Scientist: The target is a bacterial methylated-DNA--protein-cysteine methyltransferase: MYYNYLPSPLGLIEIAANEQGLTAVSFCTAATQPCSEQPLLLAAKTQLAAYFGKELTEFDLPLAASGTAFQQQVWRALTGVPYGRTASYRDIAIAIANPKGVRAVGLANSKNPLAIIVPCHRVIGANGTLTGYAGGLDKKAWLLQHEEVTGLKW

The starting binder is a nanobody, numbered sequentially along its chain: EVQLLESGGGLVQPGGSLRLSCAASGFAIRYYRMSWVRQAPGKGPEWVSGISTNRGDTYYADSVKGRFTISRDNSKNTLYLQMNSLRAEDTAVYYCAKTLRSRYGGFKILYRGQGTLVTVSS

Folding the sequences together gives this model.
Amino acid sequence: MYYNYLPSPLGLIEIAANEQGLTAVSFCTAATQPCSEQPLLLAAKTQLAAYFGKELTEFDLPLAASGTAFQQQVWRALTGVPYGRTASYRDIAIAIANPKGVRAVGLANSKNPLAIIVPCHRVIGANGTLTGYAGGLDKKAWLLQHEEVTGLKW
Amino acid sequence: EVQLLESGGGLVQPGGSLRLSCAASGFAIRYYRMSWVRQAPGKGPEWVSGISTNRGDTYYADSVKGRFTISRDNSKNTLYLQMNSLRAEDTAVYYCAKTLRSRYGGFKILYRGQGTLVTVSS
């Protein structure tokens, strides 16, 4: 497991990778692991920095997060929600051909190990309300405002 | 040090073919969206083609779809552009580039090579 860190407007970001891909992107308060110059981590730092600089709207990085088959299905569907757009939990449930699984989708969304890159912040309540985010609702609101999403209930 | 070295350009008649190569060093092309960008005399740069990292998907400008094929060999750290059915309007300097997907539907060049000249002329 390799680690590196990126300062951001949302605080320090820890990035983790294995030989296959990125395994985690997390908000943290301090670096606790040695930094690696592993090429994938450098590519991830480049793309995240460009995202925060409003120079990137689509990430293109190999991902290798661990999860159940259902979690993986949900996280893949999340990558289909475009920059500056949102989806409801029901939209994601329909997208994975499990329209009755809205609550389970919400749980899987909250377990997303790859913040920002897998865009769980773009999934909102049906009436435009913000619900649940691993880094807190203030970070979710910030990310949506950063992406110029409109029509949300703060 | 990062380098991108393009080759394979030259003079060719309309309807002909060329294969461009781009040898990369100082970074692994598998981790980046790689593109071909061209610049004709007196014009701004035009994105031609791109290849993604994770899925390996290929993308083409409408002006070259069906005629050009982008590919890469990660073991040789080399990007390719096969250009078939060449036309006079394809005359340009062709650049290999390490790129990002831009918020305005375009691209951002992180780094590009020196280019290779392609001339399509009778």

Colleague: The structures and binding effects, however plausible, are computed rather than measured.

Scientist: True or false: with A28P, the nanobody is predicted to bind less well than the starting design.

Colleague: False; it is predicted to bind better. Ala28 in CDR1 has no steady contact with the target, whereas proline rests against the target's helical Pro39. The ring adds nonpolar surface and may also stiffen the loop. Elsewhere, binder Thr53 gains a hydrogen bond to the backbone of target Leu61, while binder Asn54 loses contact with target Pro62. A28P is carried forward.

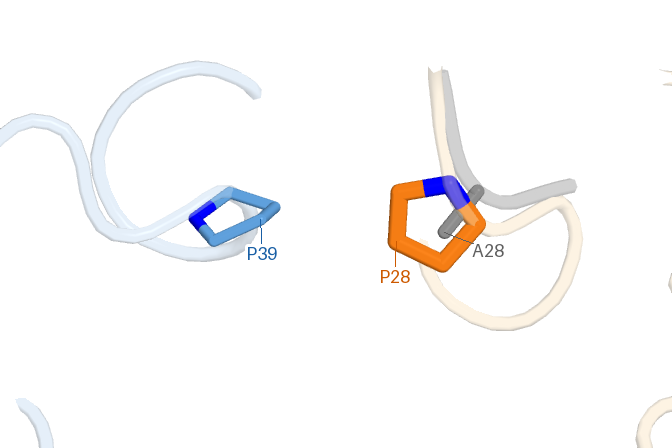
A28P beside target Pro39, with the old side chain gray, the new one orange and target residues blue. Dashes in these pictures mark polar contacts in a single prediction; some don't hold up in repeat predictions, and the text doesn't count them.

Scientist: Characterise the binding outcome of adding I109V.

Colleague: Predicted binding is about the same. Neither isoleucine nor the smaller valine steadily touches the target from this CDR3 position. Binder Asn54 regains its contact with target Pro62, to no clear benefit, and Ile109 stays.

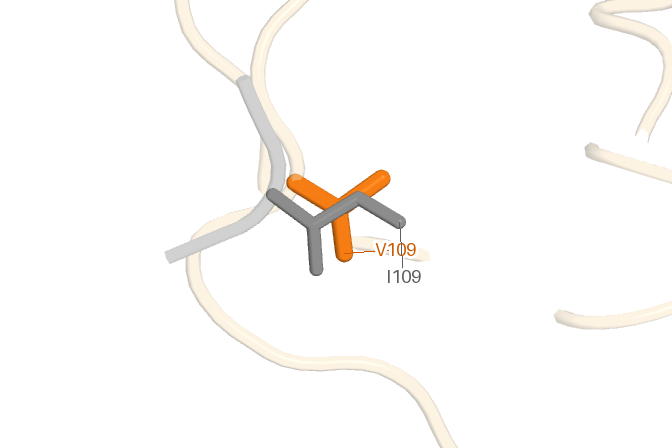
I109V, with no target residue close enough to be drawn.

Scientist: In what direction, if any, would S102N+L110H move binding?

Colleague: Sharply downward, in the prediction. In CDR3, Ser102 hydrogen-bonds through its backbone to target Thr57, and Leu110 lies against target Thr46. The candidate cannot be placed reliably on the target, so its contacts are unknown, and this pair alone cannot tell us which mutation does the damage. Neither is kept.

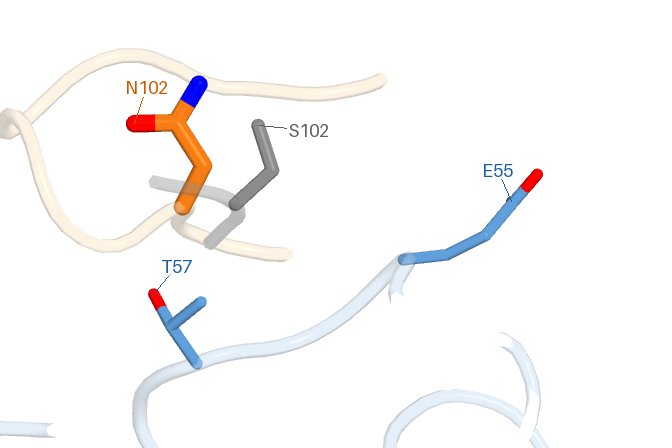
S102N near target Glu55 and Thr57.

Scientist: True or false: with S52N+L100I, the nanobody no longer binds as well as the best design so far.

Colleague: True, it is expected to bind less well. Ser52 in CDR2 only grazes target Asp60, while Leu100 in CDR3 nestles against target Gln47 and Leu56. No dependable arrangement emerges for the candidate. Isoleucine branches closer to the backbone than leucine and might fit poorly, but its effect cannot be separated from the asparagine's. Both are dropped.

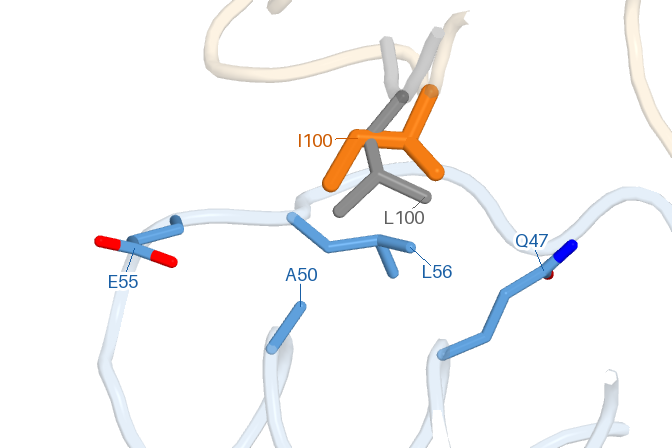
L100I among target Gln47, Ala50, Glu55 and Leu56.

Scientist: How would you characterise the outcome of L110S?

Colleague: Greatly impaired predicted binding. Binder Leu110 touches Thr46 on a target helix, and with serine there the complex has no trustworthy model. A small polar side chain probably cannot replace leucine's packing, whether against the target or within the nanobody. This suggests that losing leucine could also have hurt the earlier candidate containing L110H. Leu110 stays.

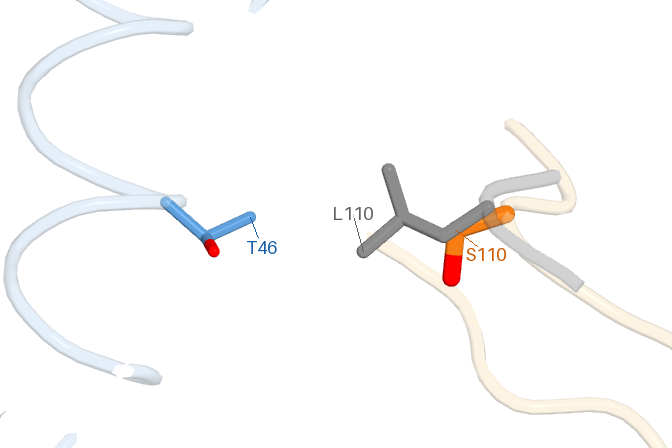
L110S beside target Thr46.

Scientist: Which way, if any, would T53Y move binding?

Colleague: Far downward, as modelled. Thr53 in CDR2 fits closely against target Asp60, hydrogen-bonding to its side chain and backbone, and also to the backbone of target Leu61. With tyrosine, the nanobody's placement becomes uncertain. The large ring may simply not fit so near the target's main chain, and threonine is retained.

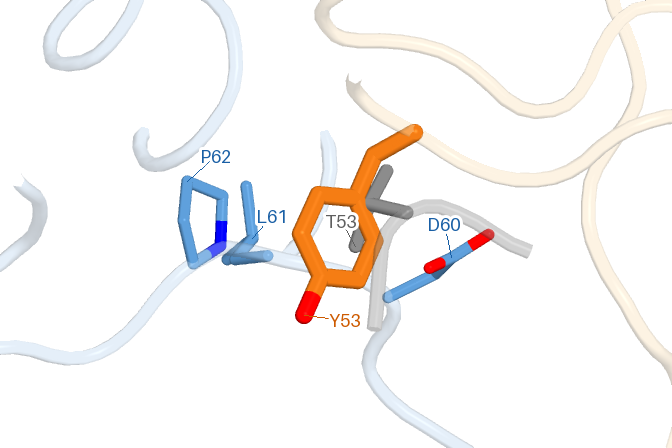
T53Y near target Asp60, Leu61 and Pro62.

Scientist: True or false: L100F+K108H weakens binding relative to the best design so far.

Colleague: True, the prediction is weaker binding. In CDR3, Phe100 keeps leucine's contact with target Leu56 but trades target Gln47 for Ala50 and Glu55. Binder Lys108 forms a salt bridge with that glutamate, which the shorter, mostly uncharged histidine hardly reaches. Either the shifted packing or the lost charge pair could be responsible. Renewed contact between binder Asn54 and target Pro62 does not compensate, and the pair is discarded.

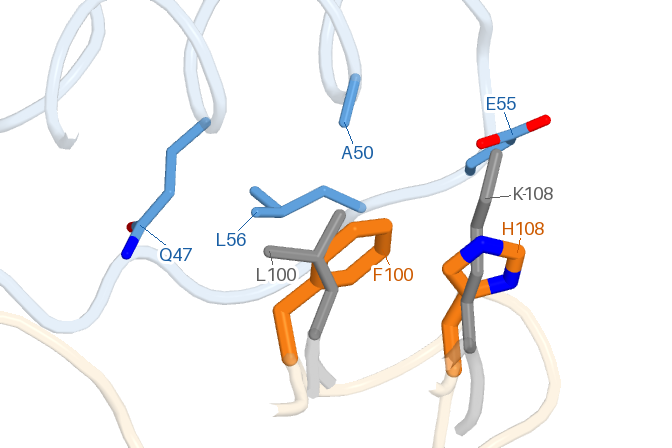
L100F+K108H with target Gln47, Ala50, Glu55 and Leu56.

Scientist: Characterise the binding outcome of S102G.

Colleague: Improved binding is predicted. Glycine makes the same backbone hydrogen bond to target Thr57 as serine, so the contacts do not explain the gain. Having no side chain may let CDR3 lie along the target loop with less strain. S102G joins A28P in the best design so far.

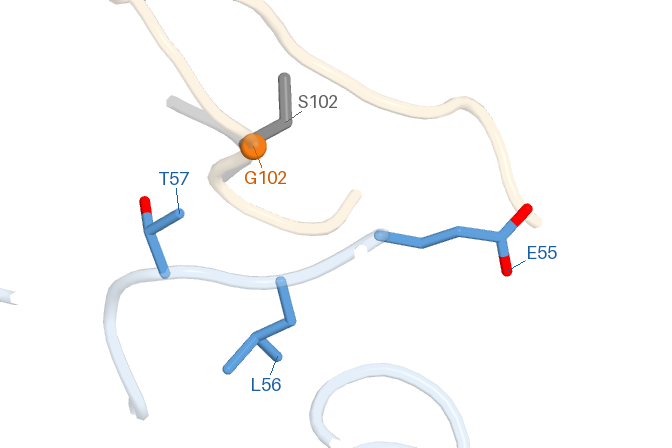
S102G alongside target Glu55, Leu56 and Thr57.

Scientist: In what direction, if any, would S52N+F107W take binding?

Colleague: Downward, by the prediction. Binder Asn52 makes fuller contact with target Asp60 than serine does, and binder Arg33 also settles against that aspartate. At position 107 in CDR3, neither aromatic residue steadily meets the target. These contacts offer no clear reason for the decline, though they show that added contact need not help. Neither mutation is kept.

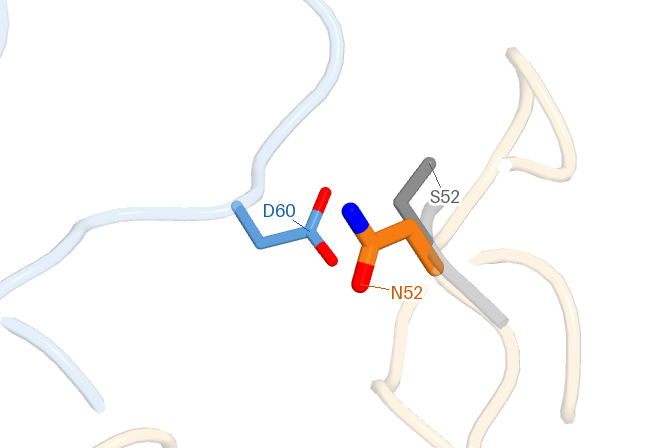
S52N next to target Asp60.

Scientist: True or false: with I29M+S52N, binding falls below that of the best design so far.

Colleague: True, computed binding falls. Position 29 in CDR1 has no lasting target contact with either residue. Binder Asn52 again leans on target Asp60, while binder Thr53 loses its hydrogen bond to the backbone of target Leu61. S52N is a suspect because it recurs in weaker candidates, but each has a second mutation. This pair is also set aside.

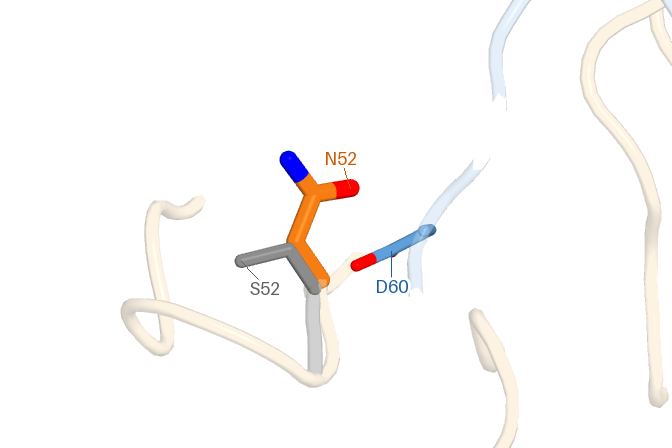
S52N with target Asp60 alongside.

Scientist: Characterise what S52N+L110R does to binding.

Colleague: It severely impairs predicted binding. Binder Ser52 brushes target Asp60 and binder Leu110 meets target Thr46, but their replacements cannot be located with confidence. Histidine, serine and arginine at 110 all accompany large losses, which suggests a need for a nonpolar side chain, although only serine is tested alone. The best design so far is unchanged.

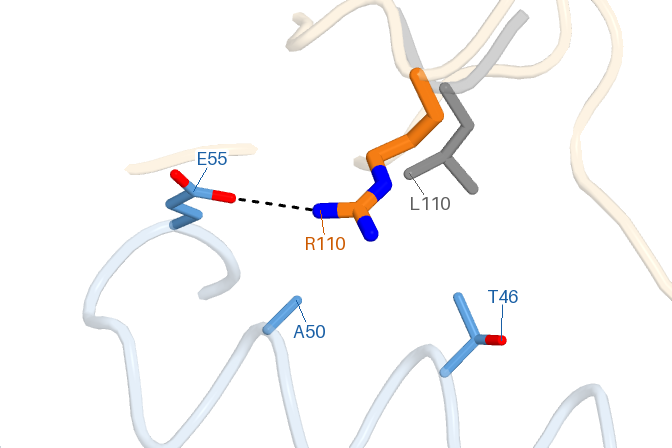
L110R near target Thr46, Ala50 and Glu55.

Scientist: Where, if anywhere, would Y104G move binding?

Colleague: Nowhere much; predicted binding stays roughly put. Tyr104 in CDR3 only skims target Glu148, and glycine makes no steady contact. The ring therefore seems to contribute little, but removing it brings no clear gain, so it stays.

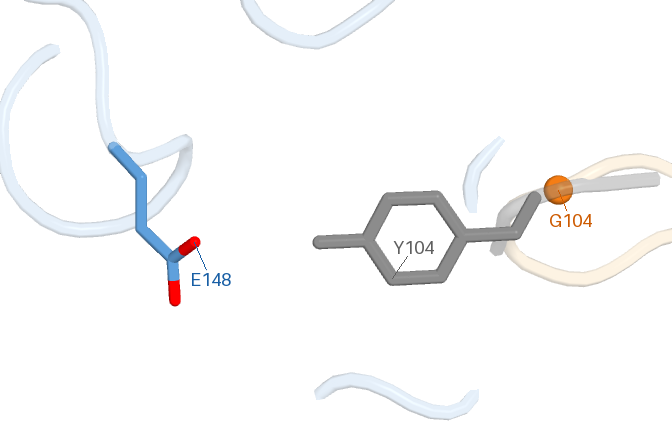
Y104G near target Glu148.

Scientist: True or false: with S52R+R55Y, the nanobody binds less well than the best design so far.

Colleague: False; it is predicted to bind far better. Both mutations lie in CDR2. Where serine scarcely reaches target Asp60, the long, positive Arg52 forms a salt bridge with it and hydrogen-bonds to the backbone of target Phe59. Binder Arg55 has no steady partner, whereas Tyr55 hydrogen-bonds to the backbone of target Leu61. That chemistry suits an acidic loop with accessible main-chain groups.

The surroundings adjust too. Binder Thr53 gives up its hydrogen bonds to target Asp60, and binder Arg33 now rests against that aspartate. Binder Tyr31 gains contact with target Ala43 and bonds through its own backbone to target Gln47. Both mutations are carried forward, and this comparison cannot divide the credit between them.

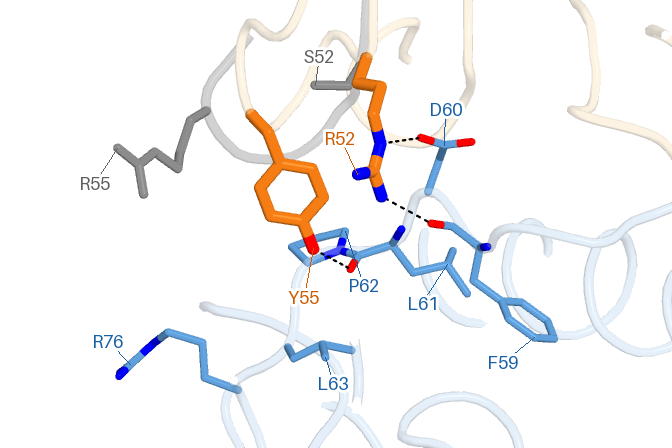
S52R+R55Y with target Phe59, Asp60, Leu61, Pro62, Leu63 and Arg76.

Scientist: Characterise the binding outcome of R52N on that design.

Colleague: Impaired binding, as computed. Binder Asn52 can hydrogen-bond to target Asp60, but the salt bridge and the bond to target Phe59 disappear. Binder Tyr55 also loses its bond to target Leu61. This isolates a contribution from arginine, whose charge and reach probably help directly and may also position the tyrosine. Arg52 stays.

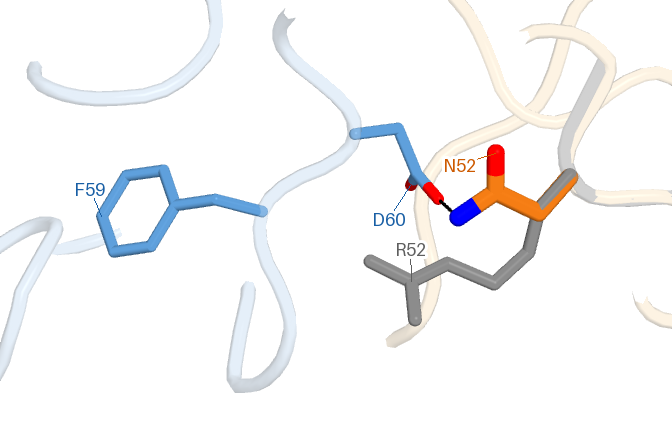
R52N beside target Phe59 and Asp60.

Scientist: In what direction, if any, would Y31K move binding?

Colleague: Steeply downward, according to the prediction. Tyr31 in CDR1 covers target Pro39, Leu40, Ala43 and Pro62, a nonpolar patch well suited to an aromatic ring. The lysine candidate has no reliable bound structure. A narrow, charged side chain presumably covers that patch poorly and is costly to take out of water. Tyrosine is retained.

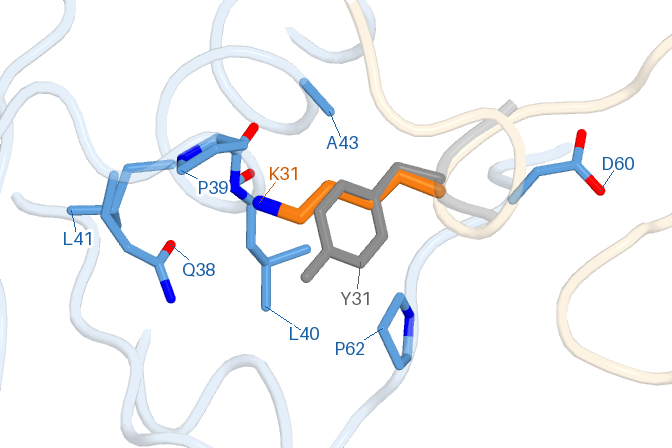
Y31K laid onto the earlier design's pose, near target residues including Pro39, Leu40, Ala43 and Pro62.

Scientist: True or false: G102H leaves binding weaker than in the best design so far.

Colleague: True, and the predicted loss is large. Binder His102 leans on target Glu55 but lacks glycine's backbone hydrogen bond to target Thr57. Neighbouring binder Arg103 also stops packing against target Lys54. The bulky ring probably pushes CDR3 out of alignment with the target loop, so Gly102 stays.

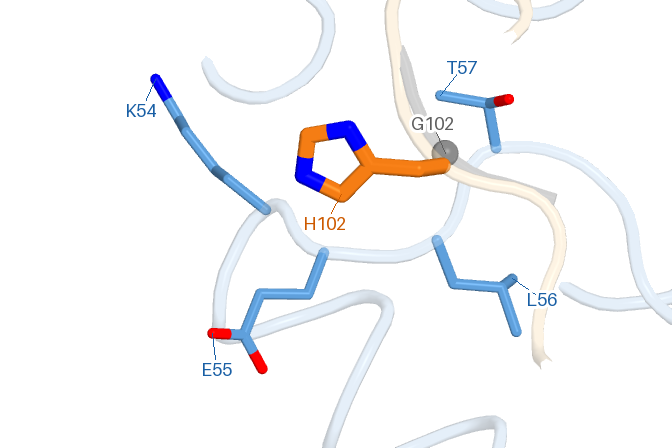
G102H alongside target Lys54, Glu55, Leu56 and Thr57.

Scientist: How would you characterise the outcome of L100T?

Colleague: Much weaker binding is expected. Binder Leu100 sits against target Gln47 and Leu56, while the threonine candidate cannot be positioned with any certainty. Threonine is shorter, more polar and branched near the backbone. Since the isoleucine and phenylalanine candidates also decline, leucine's shape may matter as well as its nonpolar character, though those carry second mutations. Leucine is kept.

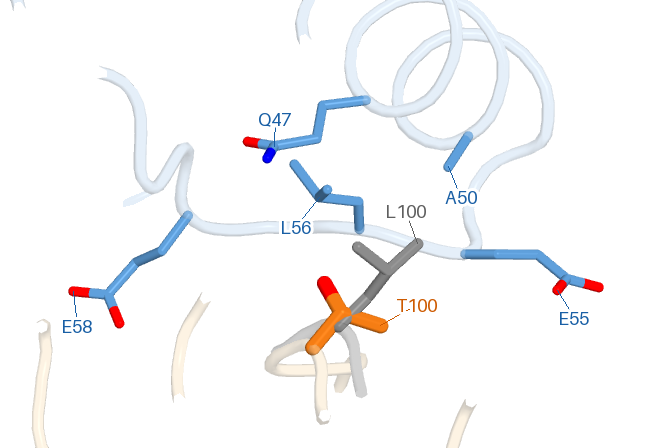
L100T among target Gln47, Ala50, Glu55, Leu56 and Glu58.

Scientist: Which design is best overall?

Colleague: The one carrying A28P+S52R+R55Y+S102G, which has a confidently modelled interface and is predicted to bind far better than the start: EVQLLESGGGLVQPGGSLRLSCAASGFPIRYYRMSWVRQAPGKGPEWVSGIRTNYGDTYYADSVKGRFTISRDNSKNTLYLQMNSLRAEDTAVYYCAKTLRGRYGGFKILYRGQGTLVTVSS

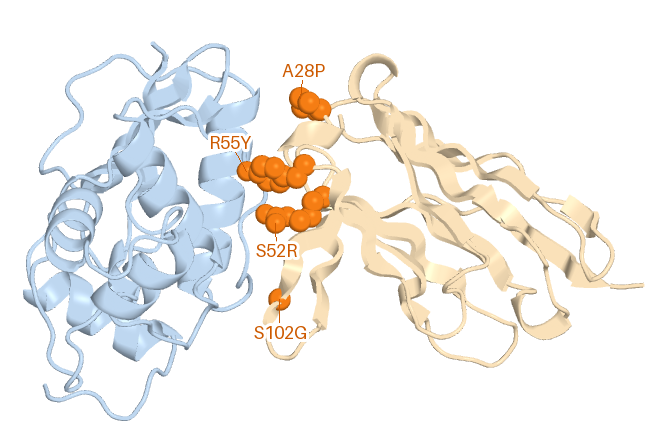
The whole final complex, with the target pale blue, the binder pale orange and side chains that differ from the start as orange spheres.

Scientist: What does this target want from a binder?

Colleague: The predictions favor nonpolar packing on its helical surface: binder Pro28 on target Pro39, an aromatic binder Tyr31 across the surrounding patch, and binder Tyr32 on target Ala43. They also favor keeping leucine at binder positions 100 and 110.

Along the acidic loops, they favor positive side chains. Binder Arg33 pairs with target Glu58 and Asp60, while binder Arg52, Arg101, Arg103 and Lys108 pair with target Asp60, Glu58, Glu148 and Glu55, respectively. Hydrogen bonds complete the fit, from binder Tyr55 to the backbone of target Leu61, and from the backbones of binder Arg101 and Gly102 to target Thr57.

Within the binder, the predictions argue against bulky rings at 53 or 102, lysine at 31, asparagine in place of Arg52, and polar replacements for either leucine. Trimming Tyr104 or Ile109, which have little or no contact with the target, is expected to make little difference.